# Fitting a nanobody to a DUF4228 domain-containing protein

How does a binder cover exposed hydrophobic side chains when charged ones lie right beside them? That is the problem at this site on a DUF4228 domain-containing protein, where short helices and loops mix leucine and valine with aspartate, arginine and lysine. Burying nonpolar surface generally pays, but burying a charge without a partner is costly.

Target sequence: MGGCISSRSSSTFNNIRVVHLNGYVEDFDYPFSVSQVTCNPNKYFLCTPAQLLSTCSMPLRADTQLQPGQVYFMLPYSTLQADVSQLDLVALARKLTAIAKTSRCKANFWLH

Starting nanobody: QVQLQESGGGLVQSGGSLRLSCAASRNIDDMLRMGWYRQAPGNQRELVASIGYLGDLDYVDSVKGRFTISRDIAENTVYLQMNSLNPEDTAVYYCKGTDIVGGSLVAYWGKGTQVTVSS

Folding the sequences together gives this model.
């Protein structure tokens, strides 16, 4: 595979960035809705880092329009289980935010 | 799956000390959080202490200043040093780990180790 949608550093992106639990990062240059980027909505939901760090509303509604320059987390519903504490969610948010800040798109030189 | 094995429990006199160990079957360096919970007869399981992958600590108020959580990444082990024990600390102590496995957030529990503090 191997498109590179954006290069990065610590600078702010105008793209929409979605970070998955396995560390995979997707960038979008179009303001898709939550439903348009969620391939398996029965298993996964989207939220913002702020939502995960607080007790406020999760998941984002399917018709929510994603905002340029914003990072989102694609999380399985198991994240909301009783055995997952708020401290676990804070740790998760910190880890995924760090991935979002340091991730780079790969150049398209892969043999496929 | 991750296995967590507790050890170091036992009978101790009030004012005494114990050190609990929790050996993990995998590297713990990037595990989201590991910690100790306890359950006395008739009570719900409660947090005692936990440590995050960045080294951040959390303690229940009743053990602050007496208990210390730490980890040895090279040995894949988390410790709970328990000093100045009193009979109210009597419980089964459980190790818990929370990790990201295969794109999911998963909690693991050990089988528990008994701590009994006599007067």
């Amino acid at each position: 595979m191997g498109g590179c949608i954006s290069s990065r550093s610590s600078s702010t992106f105008n793209n929409i960035r979605v970070v998955h639990l396995n560390g995979y990062v997707e960038d979008f240059d179009y303001p898709f809705s939550v439903s348009q980027v969620t391939c398996n909505p029965n298993k996964y939901f989207l939220c913002t880092p702020a939502q995960l760090l607080s007790t406020c509303s999760m998941p984002l509604r399917a018709d929510t329009q994603l905002q340029p320059g914003q990072v989102y987390f694609m999380l399985p519903y198991s994240t909301l289980q009783a055995d997952v504490s708020q401290l676990d969610l804070v740790a998760l948010a910190r880890k995924l935010t760090a991935i979002a800040k340091t991730s780079r798109c790969k150049a398209n030189f892969w043999l496929h | 799956q991750v296995q967590l094995q507790e050890s170091g429990g036992g009978l101790v006199q009030s004012g005494g000390s114990l050190r609990l160990s929790c050996a993990a079957s995998r590297n713990i360096d990037d595990m989201l959080r590991m910690g100790w919970y306890r359950q006395a007869p008739g009570n719900q399981r409660e947090l005692v202490a936990s440590i995050g992958y960045l080294g951040d600590l959390d303690y229940v108020d009743s053990v602050k200043g007496r208990f210390t959580i730490s980890r040895d990444i090279a040995e894949n082990t988390v410790y709970l040093q328990m000093n100045s024990l009193n009979p109210e600390d009597t419980a089964v102590y459980y190790c818990k780990g929370t990790d990201i496995v295969g794109g999911s957030l998963v909690a693991y529990w050990g089988k528990g180790t008994q701590v009994t503090v006599s007067s």

Every structure and effect here is computed, so each verdict comes from modelling and none from an assay. Residues are numbered sequentially along each chain, not by an antibody scheme. All replacements are in the binder, and each candidate is built on and compared with the current lead, initially the starting nanobody.

## Candidate 1: G102D

The binder's G102, in CDR3, has no steady contact with the target. What impact does G102D have on binding strength?

Prediction: Binding strength is essentially unaffected. D102 finds no partner either, which probably explains the tolerance. The lead is unchanged.

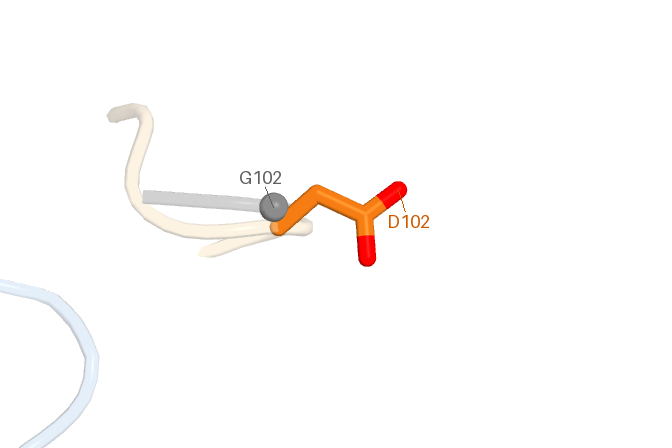
G102D, with no target residue near enough to draw; close-ups show old side chains in gray, new ones in orange and target residues in blue. The close-ups each come from a single predicted structure, whose polar contacts are dashed; the discussion ignores those that don't recur across predictions.

## Candidate 2: R33K+I100K

R33 in CDR1 rests against target L87, and I100 in CDR3 against target L21 and L92. Does the nanobody bind better with R33K+I100K?

Prediction: No, far worse, and the pair is dropped. The model cannot place the binder reliably. A lysine charge between leucines is a plausible cause, though R33K may contribute.

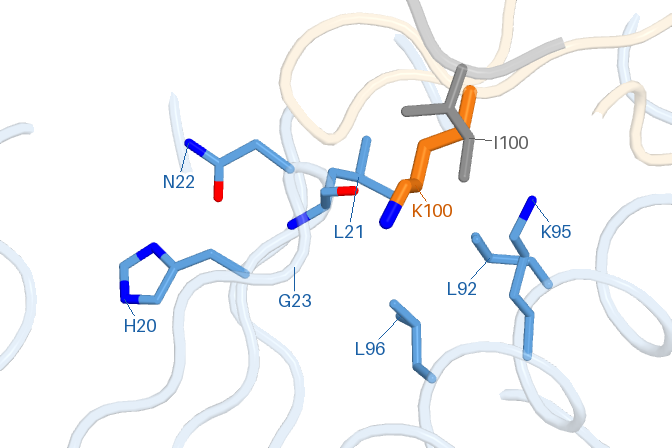
I100K laid onto the lead's pose, near target L21, L92 and K95.

## Candidate 3: Y53N+L105I

Y53 in CDR2 lies against target A91 and K95 and hydrogen-bonds to the K95 backbone. L105 in CDR3 contacts target T79 and V84. Does Y53N+L105I retain less affinity than the current lead?

Prediction: No, about the same, so the lead stays. N53 only grazes K95. I105 keeps the leucine's partners and adds target L21, with backbone hydrogen bonds to target S78 and Q81. The binder's I100 shifts from target L92 to K95. Gains and losses may cancel.

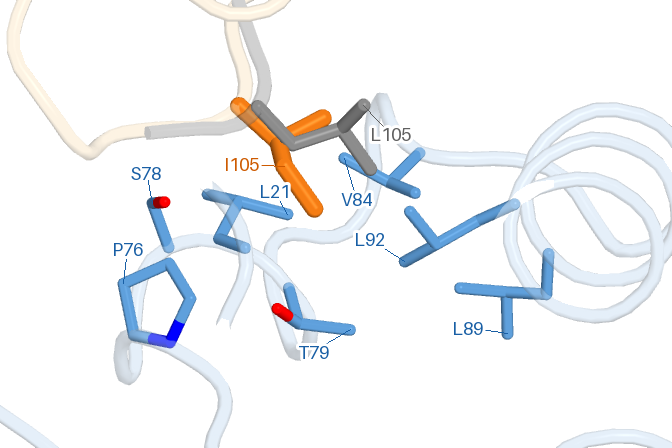
L105I among target L21, S78, T79 and V84.

## Candidate 4: D56I

D56 in CDR2 only brushes target R94. Is the D56I variant a stronger binder?

Prediction: Yes, stronger, and it becomes the current lead. I56 packs against R94, whose long side chain offers nonpolar surface as well as charge. That fit may be worth more than a distant carboxylate. Elsewhere, the binder's L32 reaches target K95, and R33 gains a hydrogen bond to target S85 and a salt bridge with target D88.

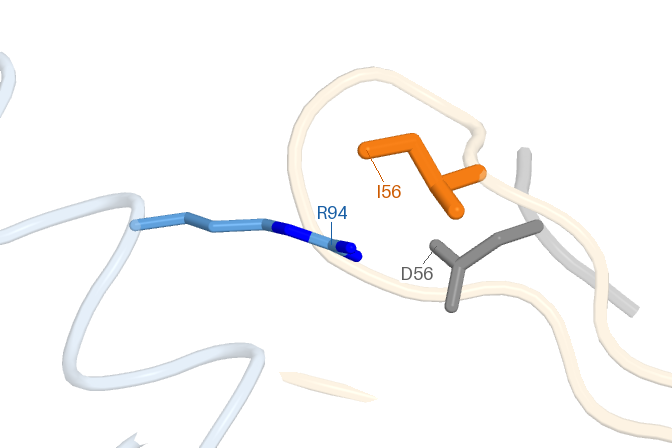
D56I beside target R94.

## Candidate 5: L32Y+K96S

L32 in CDR1 contacts target A91, L92 and K95. K96 in CDR3 forms a salt bridge with target D88 and a hydrogen bond to the target's D83 backbone. Could L32Y+K96S cost the binder some grip?

Prediction: Yes, the grip loosens greatly, and no dependable pose emerges. Tyrosine may crowd the helix, while serine lacks lysine's reach and charge. Either could be responsible, and neither is kept.

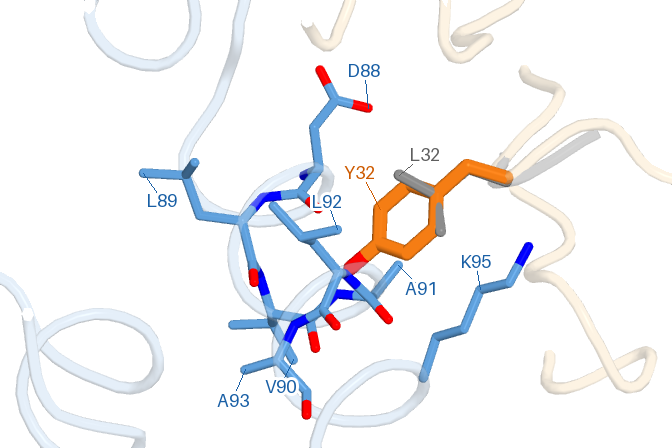
L32Y laid onto the lead's pose, near target A91, L92 and K95.

## Candidate 6: L54D+S104E

L54 in CDR2 has no lasting target contact, and S104 in CDR3 grazes target L21 and S78. If only improved binding earns a place, does L54D+S104E qualify?

Prediction: It qualifies; binding goes up, and both replacements join the lead. D54 forms a salt bridge with target R94, while E104 lies against target P76 and hydrogen-bonds to S78. The binder's Y53 regains its hydrogen bond to the target's K95 backbone but leaves target R94 and A98, and L32 loses K95. The new polar pairings plausibly drive the gain, in unknown shares.

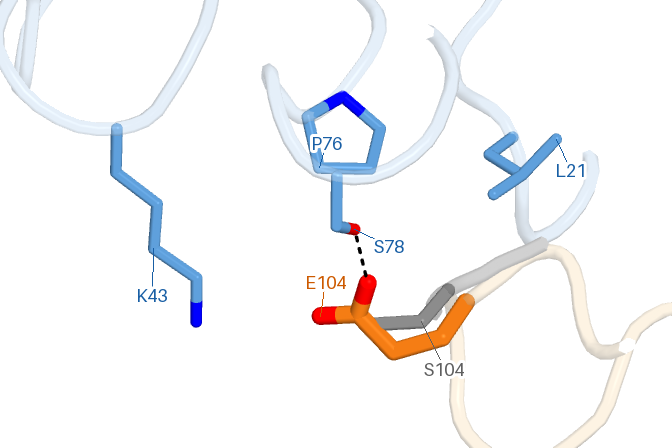
S104E near target L21, K43, P76 and S78.

## Candidate 7: E104V+L105Y

E104 contacts target P76 and S78, and L105 here rests on target V84. How does E104V+L105Y affect binding strength?

Prediction: Binding strength falls sharply, and the lead stands. V104 merely skims target L21. Y105 keeps V84 and hydrogen-bonds to target D88, while the binder's K96 loses its bonds to target D83 and D88. A backbone hydrogen bond from D30 to target K95 does not compensate. Tyrosine may displace K96, but losing the glutamate could also matter.

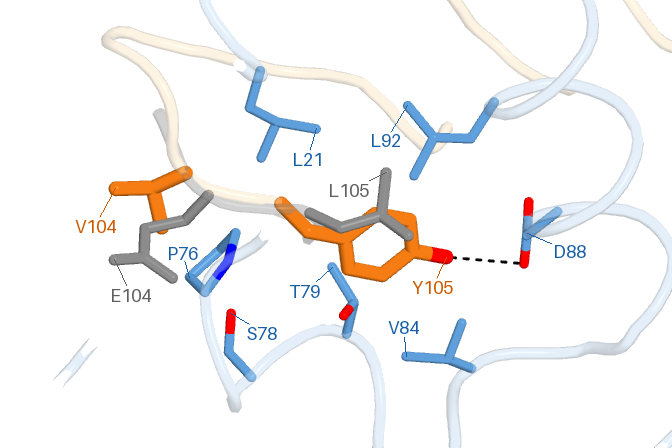
E104V+L105Y near target P76, S78, V84 and D88.

## Candidate 8: D58T

D58 in CDR2 sits against target L87. Does D58T make the nanobody bind better?

Prediction: No, about the same, and D58 stays. T58 also touches L87, suggesting that this contact needs no charge.

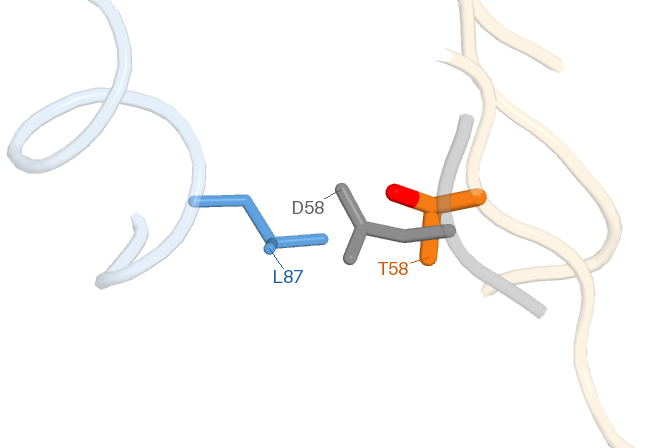
D58T beside target L87.

## Candidate 9: G52A

G52 in CDR2 makes no steady target contact. Does the G52A variant retain less affinity?

Prediction: No, it holds more and becomes the current lead. A52 lightly touches target A91 and R94, and the binder's I100 picks up target K95. Such light contact hardly explains the gain; the methyl group may fill a small gap or stiffen the loop.

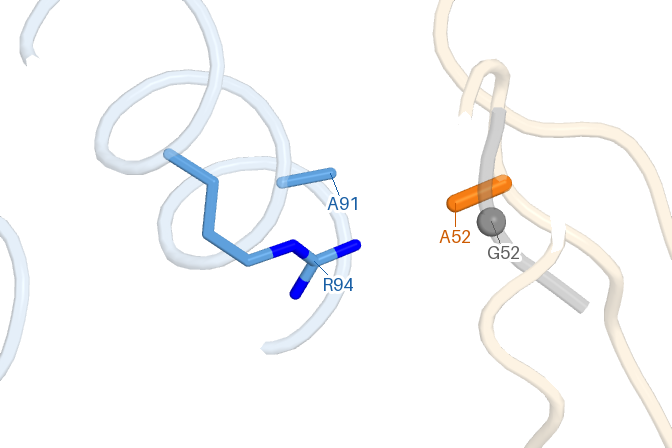
G52A near target A91 and R94.

## Candidate 10: T98V

T98 in CDR3 packs against target D88 and hydrogen-bonds to it. Is T98V a stronger binder?

Prediction: No, it binds about as well, so T98 remains. The similarly shaped valine keeps the packing without the hydrogen bond. That bond may be dispensable because the binder's R33 and K96 also pair with D88.

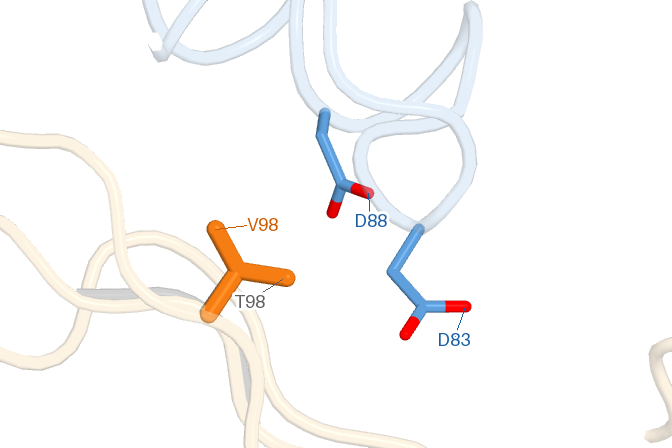
T98V near target D83 and D88.

## Candidate 11: D54R+L105D

D54 forms a salt bridge with target R94. L105 contacts target T79 and V84, and its backbone hydrogen-bonds to target S78. Could D54R+L105D loosen the binder's grip?

Prediction: Yes, severely, leaving the pose uncertain, and both are discarded. R54 would face another positive charge, and D105 would put a carboxylate on a largely nonpolar patch. The two likely penalties cannot be separated.

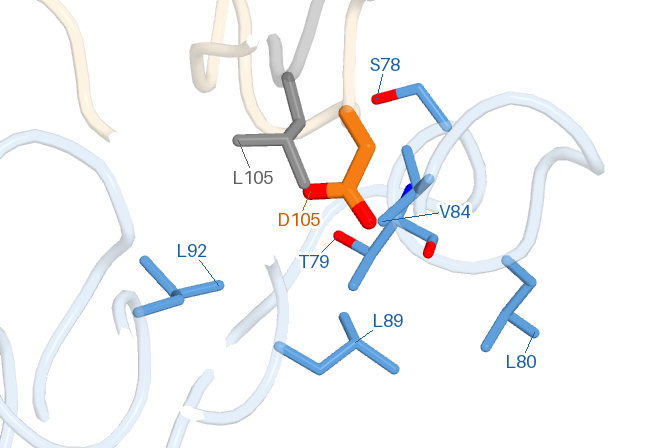
L105D laid onto the lead's pose, near target S78, T79, V84 and L92.

## Candidate 12: D30G+S50P

D30 in CDR1 grazes target K95, and S50 in CDR2 grazes target L87. Does D30G+S50P qualify as an improvement?

Prediction: It doesn't; binding drops steeply, and the lead holds. G30 still grazes K95, but P50 has no steady contact. The binder's D58 loses target L87, I100 loses target K95, and L105 loses its bond to target S78. These scattered losses suggest a backbone disturbance, perhaps from rigid proline, flexible glycine or both.

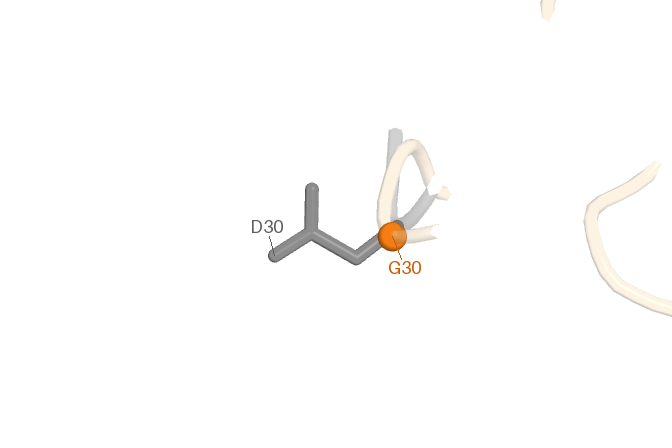
D30G, with no target residue close enough to draw.

## Candidate 13: R33T+D58T

R33 contacts target L87, hydrogen-bonds to target S85 and forms a salt bridge with target D88. D58 also touches L87. What does R33T+D58T do to binding strength?

Prediction: Binding strength is about unchanged, as is the lead. T33 makes only a hydrogen bond to D88, and T58 keeps L87. Arginine's extra contacts appear expendable here, perhaps because the binder's K96 still supplies a positive charge.

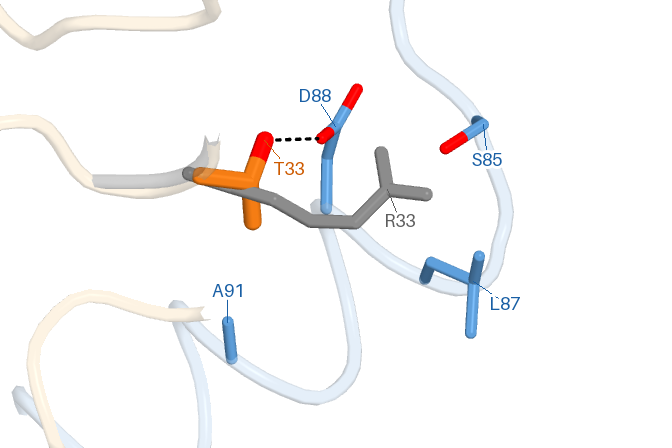
R33T near target S85, L87 and D88.

## Candidate 14: D58T

D58 still lies against target L87 in the lead that carries A52. Is binding better with D58T in this setting?

Prediction: No, about the same, and it is not adopted. T58 keeps L87 and the binder's Y53 adds contact with target A91, to no clear benefit.

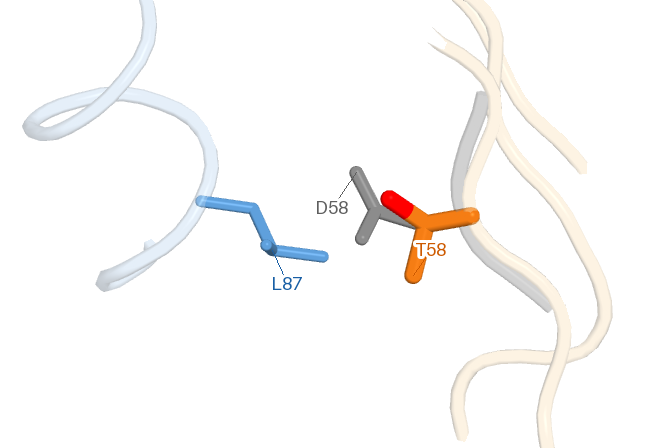
D58T next to target L87.

## Candidate 15: G102D

G102 has no regular target partner in the current lead. Does G102D leave this design with less affinity?

Prediction: No, it retains about the same, and glycine stays. D102 again makes no steady contact, so its charge probably has little to act on.

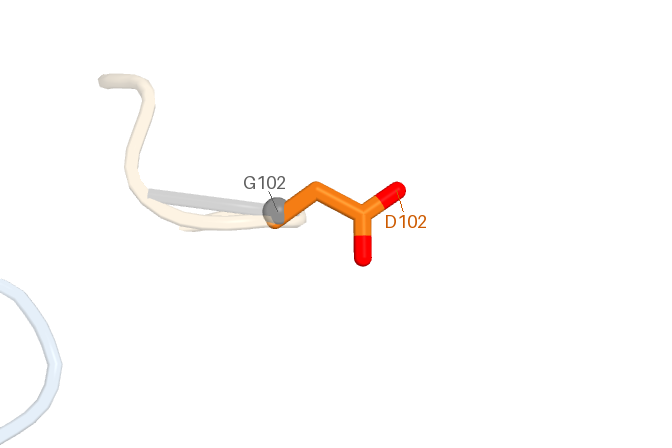
G102D, with no target residue within drawing range.

## Candidate 16: L57I+T98V

L57 in CDR2 has no steady target contact, while T98 touches and hydrogen-bonds to target D88. Is L57I+T98V a stronger binder?

Prediction: No, it binds about as well, and neither is kept. I57 stays clear of the target and V98 preserves the packing on D88, again suggesting that the hydroxyl is optional.

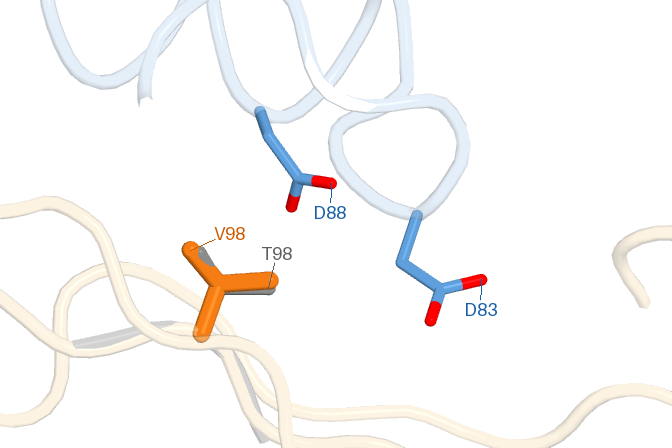
T98V beside target D83 and D88.

## The resulting design

The best design is candidate 9, carrying G52A+L54D+D56I+S104E. It is predicted to bind far better than the starting nanobody, with a confidently modelled interface.

Final nanobody: QVQLQESGGGLVQSGGSLRLSCAASRNIDDMLRMGWYRQAPGNQRELVASIAYDGILDYVDSVKGRFTISRDIAENTVYLQMNSLNPEDTAVYYCKGTDIVGGELVAYWGKGTQVTVSS

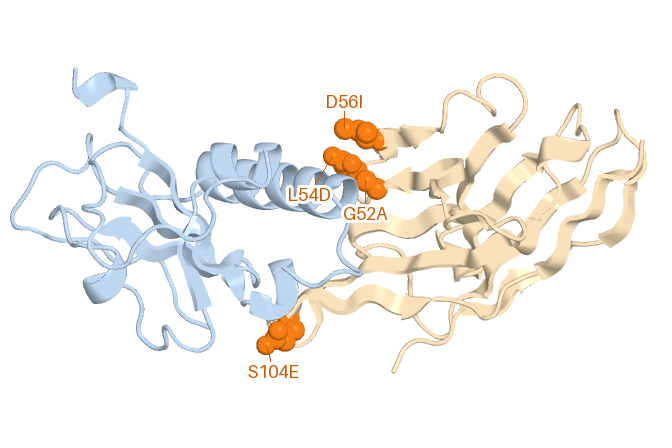
The final complex, with the target pale blue, the binder pale orange and side chains that differ from the start as orange spheres.

## What this target wants

The predictions favor meeting target R94 in two ways, with a nonpolar I56 along its side chain and an acidic D54 at its charge, supported by a small A52. They also favor E104 reaching target S78, although its benefit is seen only together with D54.

The modelled interface rests on aliphatic binder residues: L32 on target A91 and L92, I100 on target L21 and K95, and leucine or isoleucine at 105 on target T79 and V84. The binder's K96 pairs with target D88 and the D83 backbone, and both candidates that lose those bonds fare far worse.

There is latitude for threonine at binder positions 33 and 58, valine at 98 and aspartate at 102, none with a predicted gain. Y53 contacts target K95, but asparagine is tolerated there alongside I105.

The predictions argue against charges at binder positions 100 and 105, tyrosine at 32 or 105, arginine at 54, serine at 96, valine at 104, and glycine at 30 with proline at 50. Each warning comes from a paired replacement, so no single residue is established as the cause.